Designing a minibinder against a copper(I)-binding protein

The target is a copper(I)-binding protein from Propionibacteriales.

Target sequence: MLSSRIGRGLAAGLVAVTLPVLAGCSSSGTQVAYTPSDGVWTNHGNLRLRNVVAVAPREGEATLVGTIFNNGSGADALTGVRVPGGQAKVGSGTVPLPARGVAVLGDTTSLGTAVPTTLTGAGLKPGLAVPVTFRFQRAGTVRLDILVVPRRGIWATVPPPGGGPKPRLPSKPLPG

Starting binder sequence: MKKSTITLPDGRELRVINEMRFPDGSYKAIAVDEKGEVPMYVFSADDKLLKIYDDNNNLVEER

Here is the predicted structure of the unmutated complex.
């Protein structure tokens, strides 16, 4: 606490560290705000968790959406997902992550057929963040604050929990 | 054969591991570069590179 006392006389100089450097979108002038902040980004060992978000059709339930890329040379697996005070179901409980492979969660994309996901819990309210813990067989555990968004706009087509499309195949062929 | 790739202005083609397209036609693509890092590239609807974020989510280039 008291270490903050030193900066008062020079607070202007030290406050420069808190400048909104993330607002460096000035050259585009666009308001798209299609930035990494639309979902959680993290590196965990060789894993890259990208665009992770919880899409809630109503309070208390959500589809976990995102991509996990295994940038390592060895296989891994997602073996658990935990929501405090709630429940999470991800596929059959284990999601394989082969070396250099991609797992697509919750919403099928051109990159692959989605692993179905269901989150439940009172904290799943649009506009809030919910701590979610991911457990990997090799990479261990990572805890992320996942933004909860309403199932509207760009997320309107995300399958709702328990009602999403059936995953028939691990990969989805593209139209010829 | 189908490949999910992006082409940078310098001609490099990179493997895409995640992509999101927005209503105005612009898109972001997360790709593996030649160093094995995983940056994100933001493109206009006309495929012009607008921004690059590094593997740690820092903006490193803006056009």
């Amino acid at each position: 606490m008291l270490s903050s006392r030193i900066g008062r006389g020079l607070a202007a100089g030290l406050v420069a560290v808190t400048l909104p450097v993330l607002a460096g979108c000035s050259s585009s002038g666009t308001q798209v705000a299609y930035t990494p902040s639309d979902g959680v980004w993290t590196n965990h060992g060789n894993l890259r968790l990208r665009n992770v978000v919880a899409v809630a059709p109503r309070e208390g339930e959500a589809t976990l959406v995102g991509t996990i890329f295994n940038n390592g040379s060895g296989a891994d697996a997602l073996t658990g997902v935990r929501v405090p005070g709630g429940q999470a179901k991800v596929g059959s409980g284990t999601v394989p992550l082969p070396a250099r492979g991609v797992a697509v969660l919750g919403d099928t994309t051109s990159l692959g057929t989605a692993v179905p996901t269901t989150l439940t819990g009172a904290g799943l309210k649009p506009g809030l963040a919910v701590p979610v813990t991911f457990r990997f067989q090799r990479a261990g555990t990572v805890r992320l604050d996942i933004l909860v968004v309403p199932r509207r706009g760009i997320w309107a087509t995300v399958p709702p929990p328990g009602g999403g499309p059936k995953p028939r195949l691990p990969s989805k062929p593209l139209p010829g | 054969m189908k490949k999910s790739t992006i082409t940078l202005p310098d001609g490099r083609e990179l493997r895409v591991i995640n992509e999101m397209r927005f209503p105005d036609g612009s898109y972001k693509a997360i790709a593996v570069d030649e160093k094995g890092e995983v940056p994100m590239y933001v493109f206009s609807a006309d495929d012009k590179l607008l921004k690059i974020y590094d593997d740690n989510n820092n903006l490193v280039e803006e056009r």

All structures and changes in binding described here come from computation, and none has been measured.

The first variant combines Phe22→Asp, Lys28→Asp and Asn57→Gly. In the binder, Phe22 rests against target Tyr34, Lys28 forms a salt bridge with target Asp38, and Asn57 lies against target Trp41. By the model's reckoning, this variant is a weaker binder than the starting design, which remains the baseline. It has no reliable docked position. Two new acids near target Asp38 may be repelled, though the replacements cannot be judged separately.

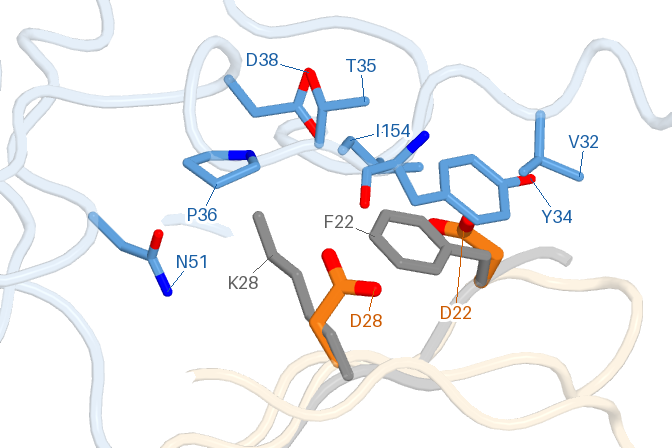
Phe22→Asp and Lys28→Asp overlaid on the earlier pose near target Tyr34 and Asp38, with old side chains gray, new ones orange and target residues blue. Dashes in these pictures mark polar contacts in a single prediction; only those that persist from model to model count as bonds in the text.

Next come Lys2→Ile and Asp55→Met, both in binder loops. Lys2 has no lasting contact, while Asp55 forms salt bridges with target Arg48 and Arg50 and backbone hydrogen bonds to Asn43 and Arg50. Should the binder carry this pair, its predicted affinity will fall sharply. The model cannot place it with confidence, probably because neutral methionine offers the two arginines no opposite charge.

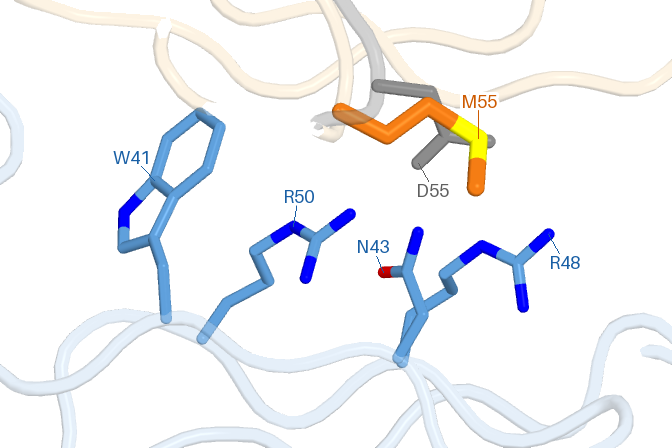
Asp55→Met overlaid on the earlier pose, beside target Asn43, Arg48 and Arg50.

Ile30→Phe alters a binder strand residue that leans on target Arg50. The thing to know about this replacement is that it strengthens the predicted interaction, so it enters the baseline. The ring reaches target Trp41 and Asn51 as well as Arg50, and its broad face likely suits these flat side chains. The binder shifts, gaining a hydrogen bond from its Val38 backbone to target Arg50 but losing its Lys28 salt bridge.

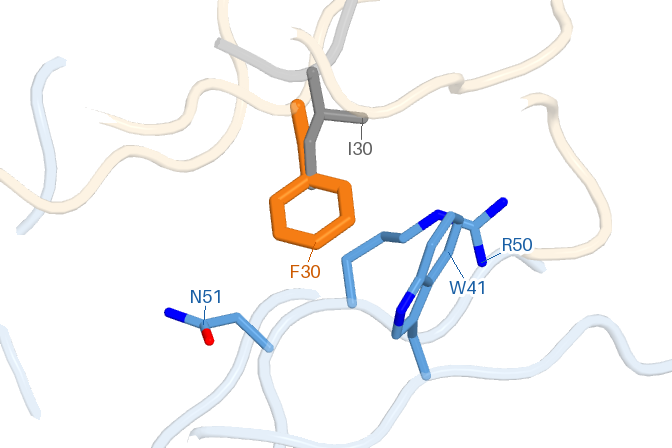
Ile30→Phe with target Trp41, Arg50 and Asn51.

Phe30→Tyr adds a hydroxyl to that ring, and is paired with Lys35→Glu in a binder loop that grazes target Asn71. The model rates this variant a weaker binder than the baseline. Glu35 stays peripheral, while Tyr30 keeps only Arg50, and binder Met40, Tyr53 and Asn57 all lose target Trp41. The hydroxyl may disturb the fit around that tryptophan.

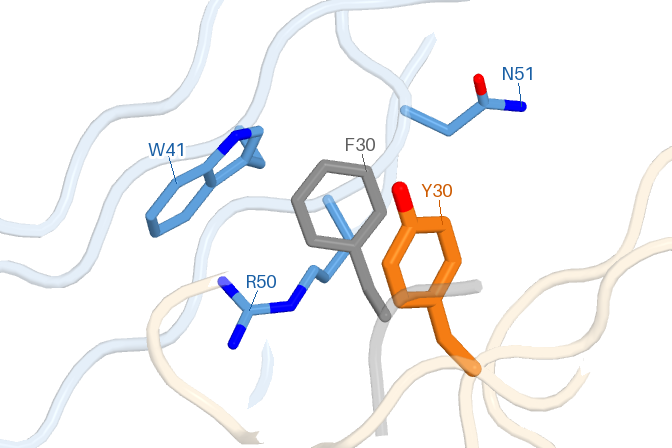
Phe30→Tyr with target Trp41, Arg50 and Asn51.

Another variant brings together Val16→Arg, Glu19→Tyr and Asp54→Leu. Binder Val16 brushes target Ser110 and Leu111, Asp54 brushes Trp41, and Glu19 makes no consistent contact. With all three replacements, predicted affinity drops steeply. No dependable pose emerges, and the faint original contacts do not explain why.

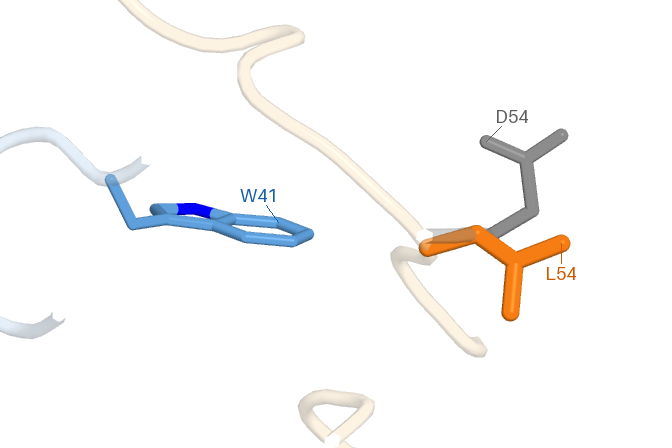
Asp54→Leu beside target Trp41.

Arg15→Glu, Asn18→Asp and Phe30→Leu follow. Binder Arg15 skims target Arg100 and Leu111, Asn18 hydrogen-bonds to Asn51 and touches Thr67, and Phe30 spans Trp41, Arg50 and Asn51. Together the replacements greatly weaken the modelled interaction, leaving the binder's position uncertain. Losing the ring is a plausible cause, but so are the two new acids.

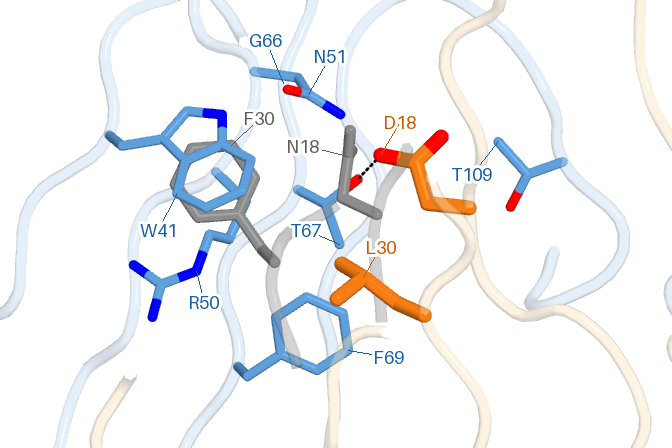
Asn18→Asp and Phe30→Leu among target Trp41, Arg50, Asn51 and Thr67.

Val38→Ser comes with Lys51→Gln. Binder Val38 nestles against target Arg48, Arg50 and Phe69, whereas binder Lys51 has no regular partner. The model judges this a weaker binder than the baseline. The pose moves, and Ser38 makes only glancing contacts, without the backbone bond to Arg50. Serine is probably too small and polar to cover Phe69 and the arginines' hydrocarbon stems.

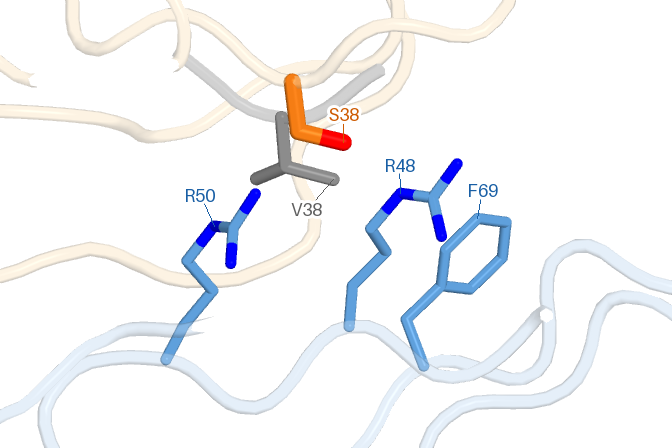
Val38→Ser with target Arg48, Arg50 and Phe69.

Of the next pair, Ser26→Ala and Val32→Thr, only the binder's Val32 has a steady partner, target Phe69. Should the binder take both, its affinity is expected to fall. Ala26 remains out of contact, and Thr32 hardly reaches Phe69. Threonine has valine's shape but swaps a methyl for a hydroxyl, likely a poorer neighbor for an aromatic ring.

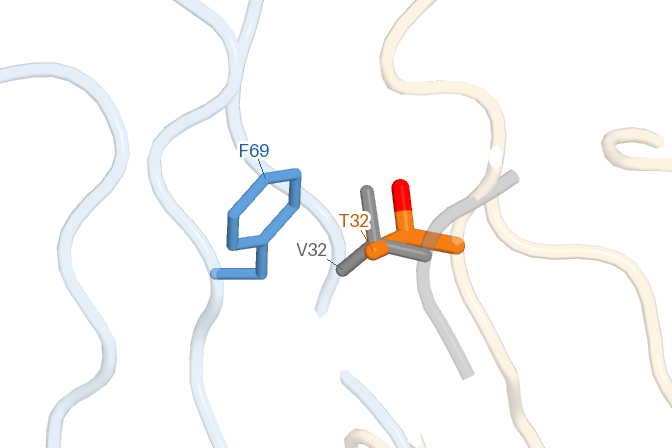
Val32→Thr beside target Phe69.

Met40→Trp changes a binder strand residue lying against target Trp41. This single replacement severely weakens the predicted interaction, and no trustworthy complex results. A rigid double ring may not fit where flexible methionine does.

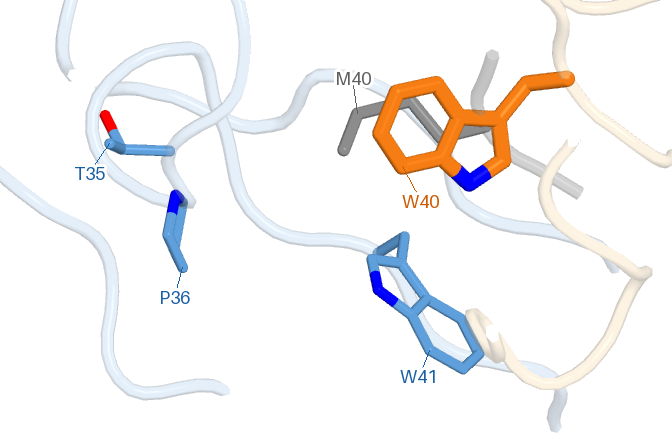
Met40→Trp near target Thr35, Pro36 and Trp41.

Met20→Thr and Glu37→Asn arrive together. Binder Met20 contacts target Ile154 and Trp155, and Glu37 just brushes Arg48. By the model's estimate, this variant is a much stronger binder, and it becomes the baseline. Thr20 trades the nonpolar contacts for a hydrogen bond to target Asn51, while Asn37 only grazes Arg48 and Asn71. The new bond is an appealing explanation, but neither replacement is tested alone.

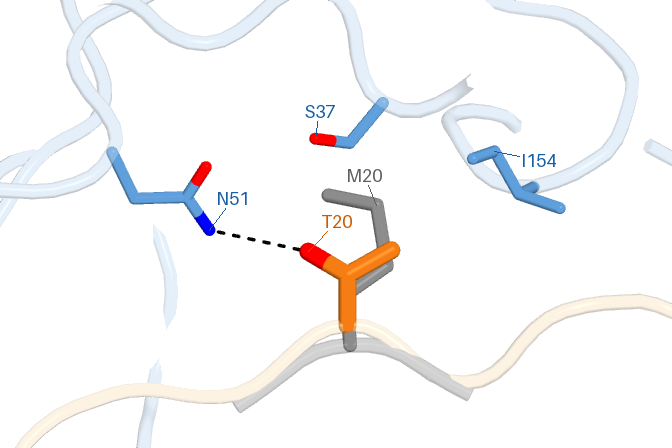
Met20→Thr near target Ser37, Asn51 and Ile154, with the old binder overlaid on the new pose.

Val16→Met and Arg21→Gly change binder residues in light contact with the target, the first at Ser110 and Leu111 and the second at Ile154. With this pair, computed affinity falls a long way. Met16 settles against Leu111, but the binder shifts and loses hydrogen bonds from its Lys2, Lys3 and Ile17 to target Thr108, Ser110 and Thr67, respectively. Glycine may loosen its strand, or methionine may push the binder out of place.

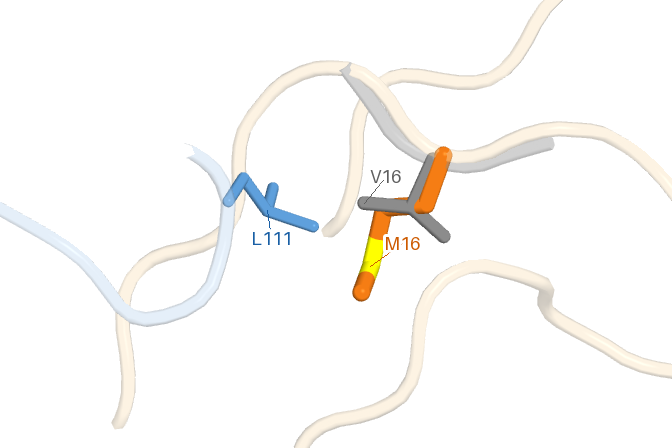
Val16→Met beside target Leu111, with the old binder overlaid on the new pose.

Phe30→Ile restores the binder's original residue in place of the ring touching target Trp41, Arg50 and Asn51. It weakens the predicted interaction greatly. Isoleucine reaches only Arg50 and the pose changes, which supports the idea that the ring's wider coverage holds the binder in position.

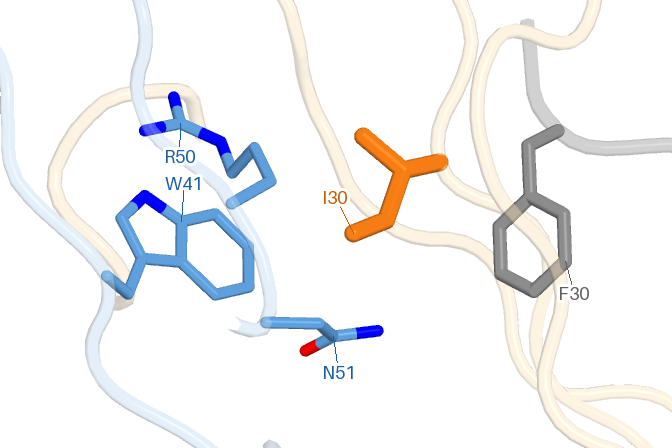
Phe30→Ile with target Trp41, Arg50 and Asn51.

Val38→Asp puts an acid at the binder position that meets target Arg48, Arg50 and Phe69. The model makes this a far weaker binder than the baseline, with no convincing docked arrangement. Nearby arginines might seem to invite an acid, but, as serine also suggests, this spot appears to need nonpolar bulk.

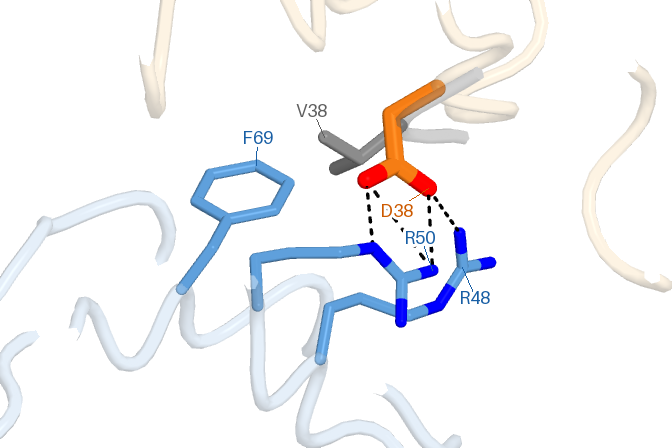
Val38→Asp with target Arg48, Arg50 and Phe69.

Asn18→Ser, Phe22→Tyr and Gly36→Ala make up another variant. Binder Asn18 now hydrogen-bonds to target Asn51 and Thr67, Phe22 lies against Thr35 and Pro36, and the Gly36 backbone bonds to Asn71. Should the binder carry all three, its predicted affinity will rise, and they join the baseline. Ser18 keeps only the Asn51 bond. Tyr22 hydrogen-bonds to target Asp38 and touches Ile154, while Ala36 retains the Asn71 bond and adds contact with Arg100. The added hydroxyl and methyl may both help, but the credit cannot be divided.

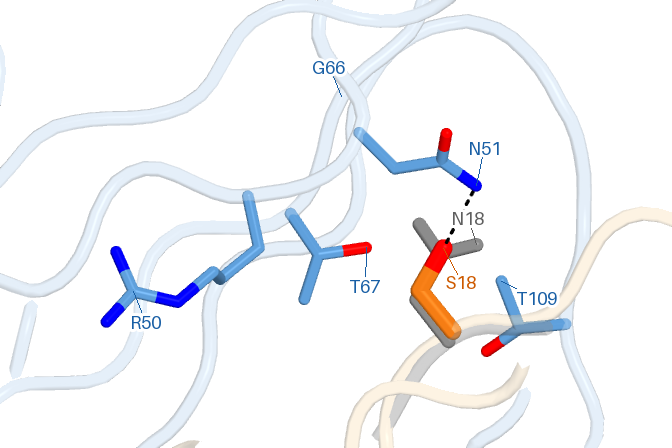
Asn18→Ser near target Arg50, Asn51 and Thr67.

Phe30→Tyr returns alongside Ala36→Ile and Asp55→Glu. Binder Phe30 covers target Trp41, Arg50 and Asn51, Ala36 meets Asn71 and Arg100, and Asp55 bridges Arg48 and Arg50. The combination weakens the modelled interaction. In a shifted pose, Tyr30 again misses Trp41, Ile36 loses steady contact, and Glu55 keeps its backbone bonds but bridges only Arg48. Each side chain may be too large for its site.

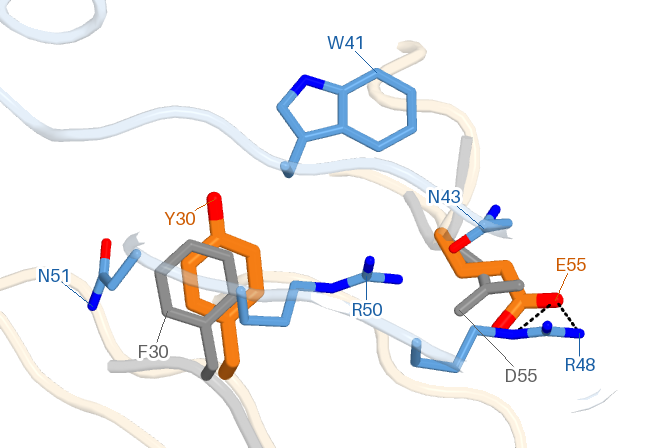
Asp55→Glu and Phe30→Tyr with target Trp41, Asn43, Arg48, Arg50 and Asn51.

Tyr22→Leu replaces the binder ring that touches target Ile154 and hydrogen-bonds to Asp38. In the model, this variant binds more weakly than the baseline. Leu22 merely brushes target Ser37, presumably because it lacks both tyrosine's reach and its hydroxyl.

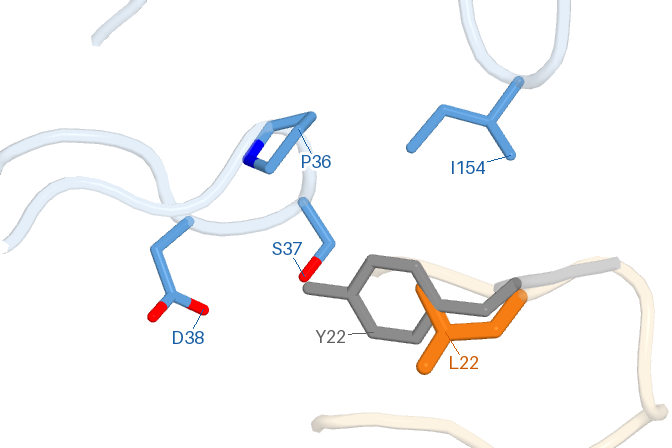
Tyr22→Leu near target Pro36, Ser37, Asp38 and Ile154.

The best design overall therefore carries Asn18→Ser, Met20→Thr, Phe22→Tyr, Ile30→Phe, Gly36→Ala and Glu37→Asn. Its interface is modelled with confidence, and it is predicted to bind much more strongly than the starting design.

Final binder sequence: MKKSTITLPDGRELRVISETRYPDGSYKAFAVDEKANVPMYVFSADDKLLKIYDDNNNLVEER

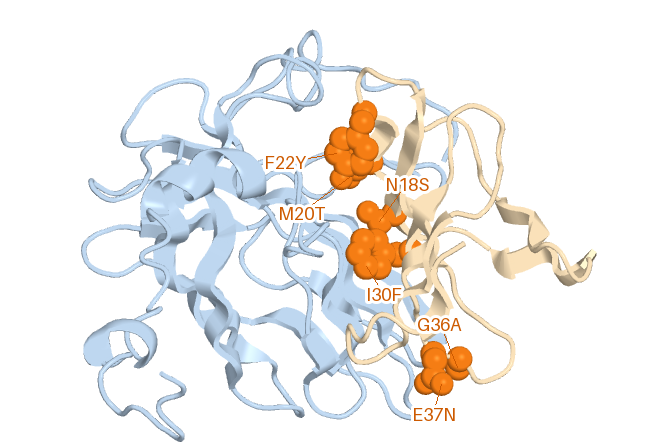
The final complex, with the target pale blue, the binder pale orange and side chains that differ from the start as orange spheres.

For this target, the predictions favor a binder with phenylalanine at position 30, spread across target Trp41, Arg50 and Asn51. They favor valines at binder positions 32 and 38 against target Phe69, and flexible methionine at 40 against Trp41. Polar partners surround these contacts: binder Asp55 for target Arg48 and Arg50, binder Tyr22 and Lys28 for target Asp38, and the small hydroxyl side chains of binder Ser18 and Thr20 for target Asn51. A small residue at binder position 36 keeps its backbone bond to target Asn71.

The clearest things to avoid in the binder, each predicted to hurt on its own, are isoleucine at 30, aspartate at 38, tryptophan at 40 and leucine at 22. Combined replacements also caution, less firmly, against tyrosine or leucine at 30, polar residues at 32 and 38, bulk at 36, acids at 22 and 28, and giving up the aspartate at 55.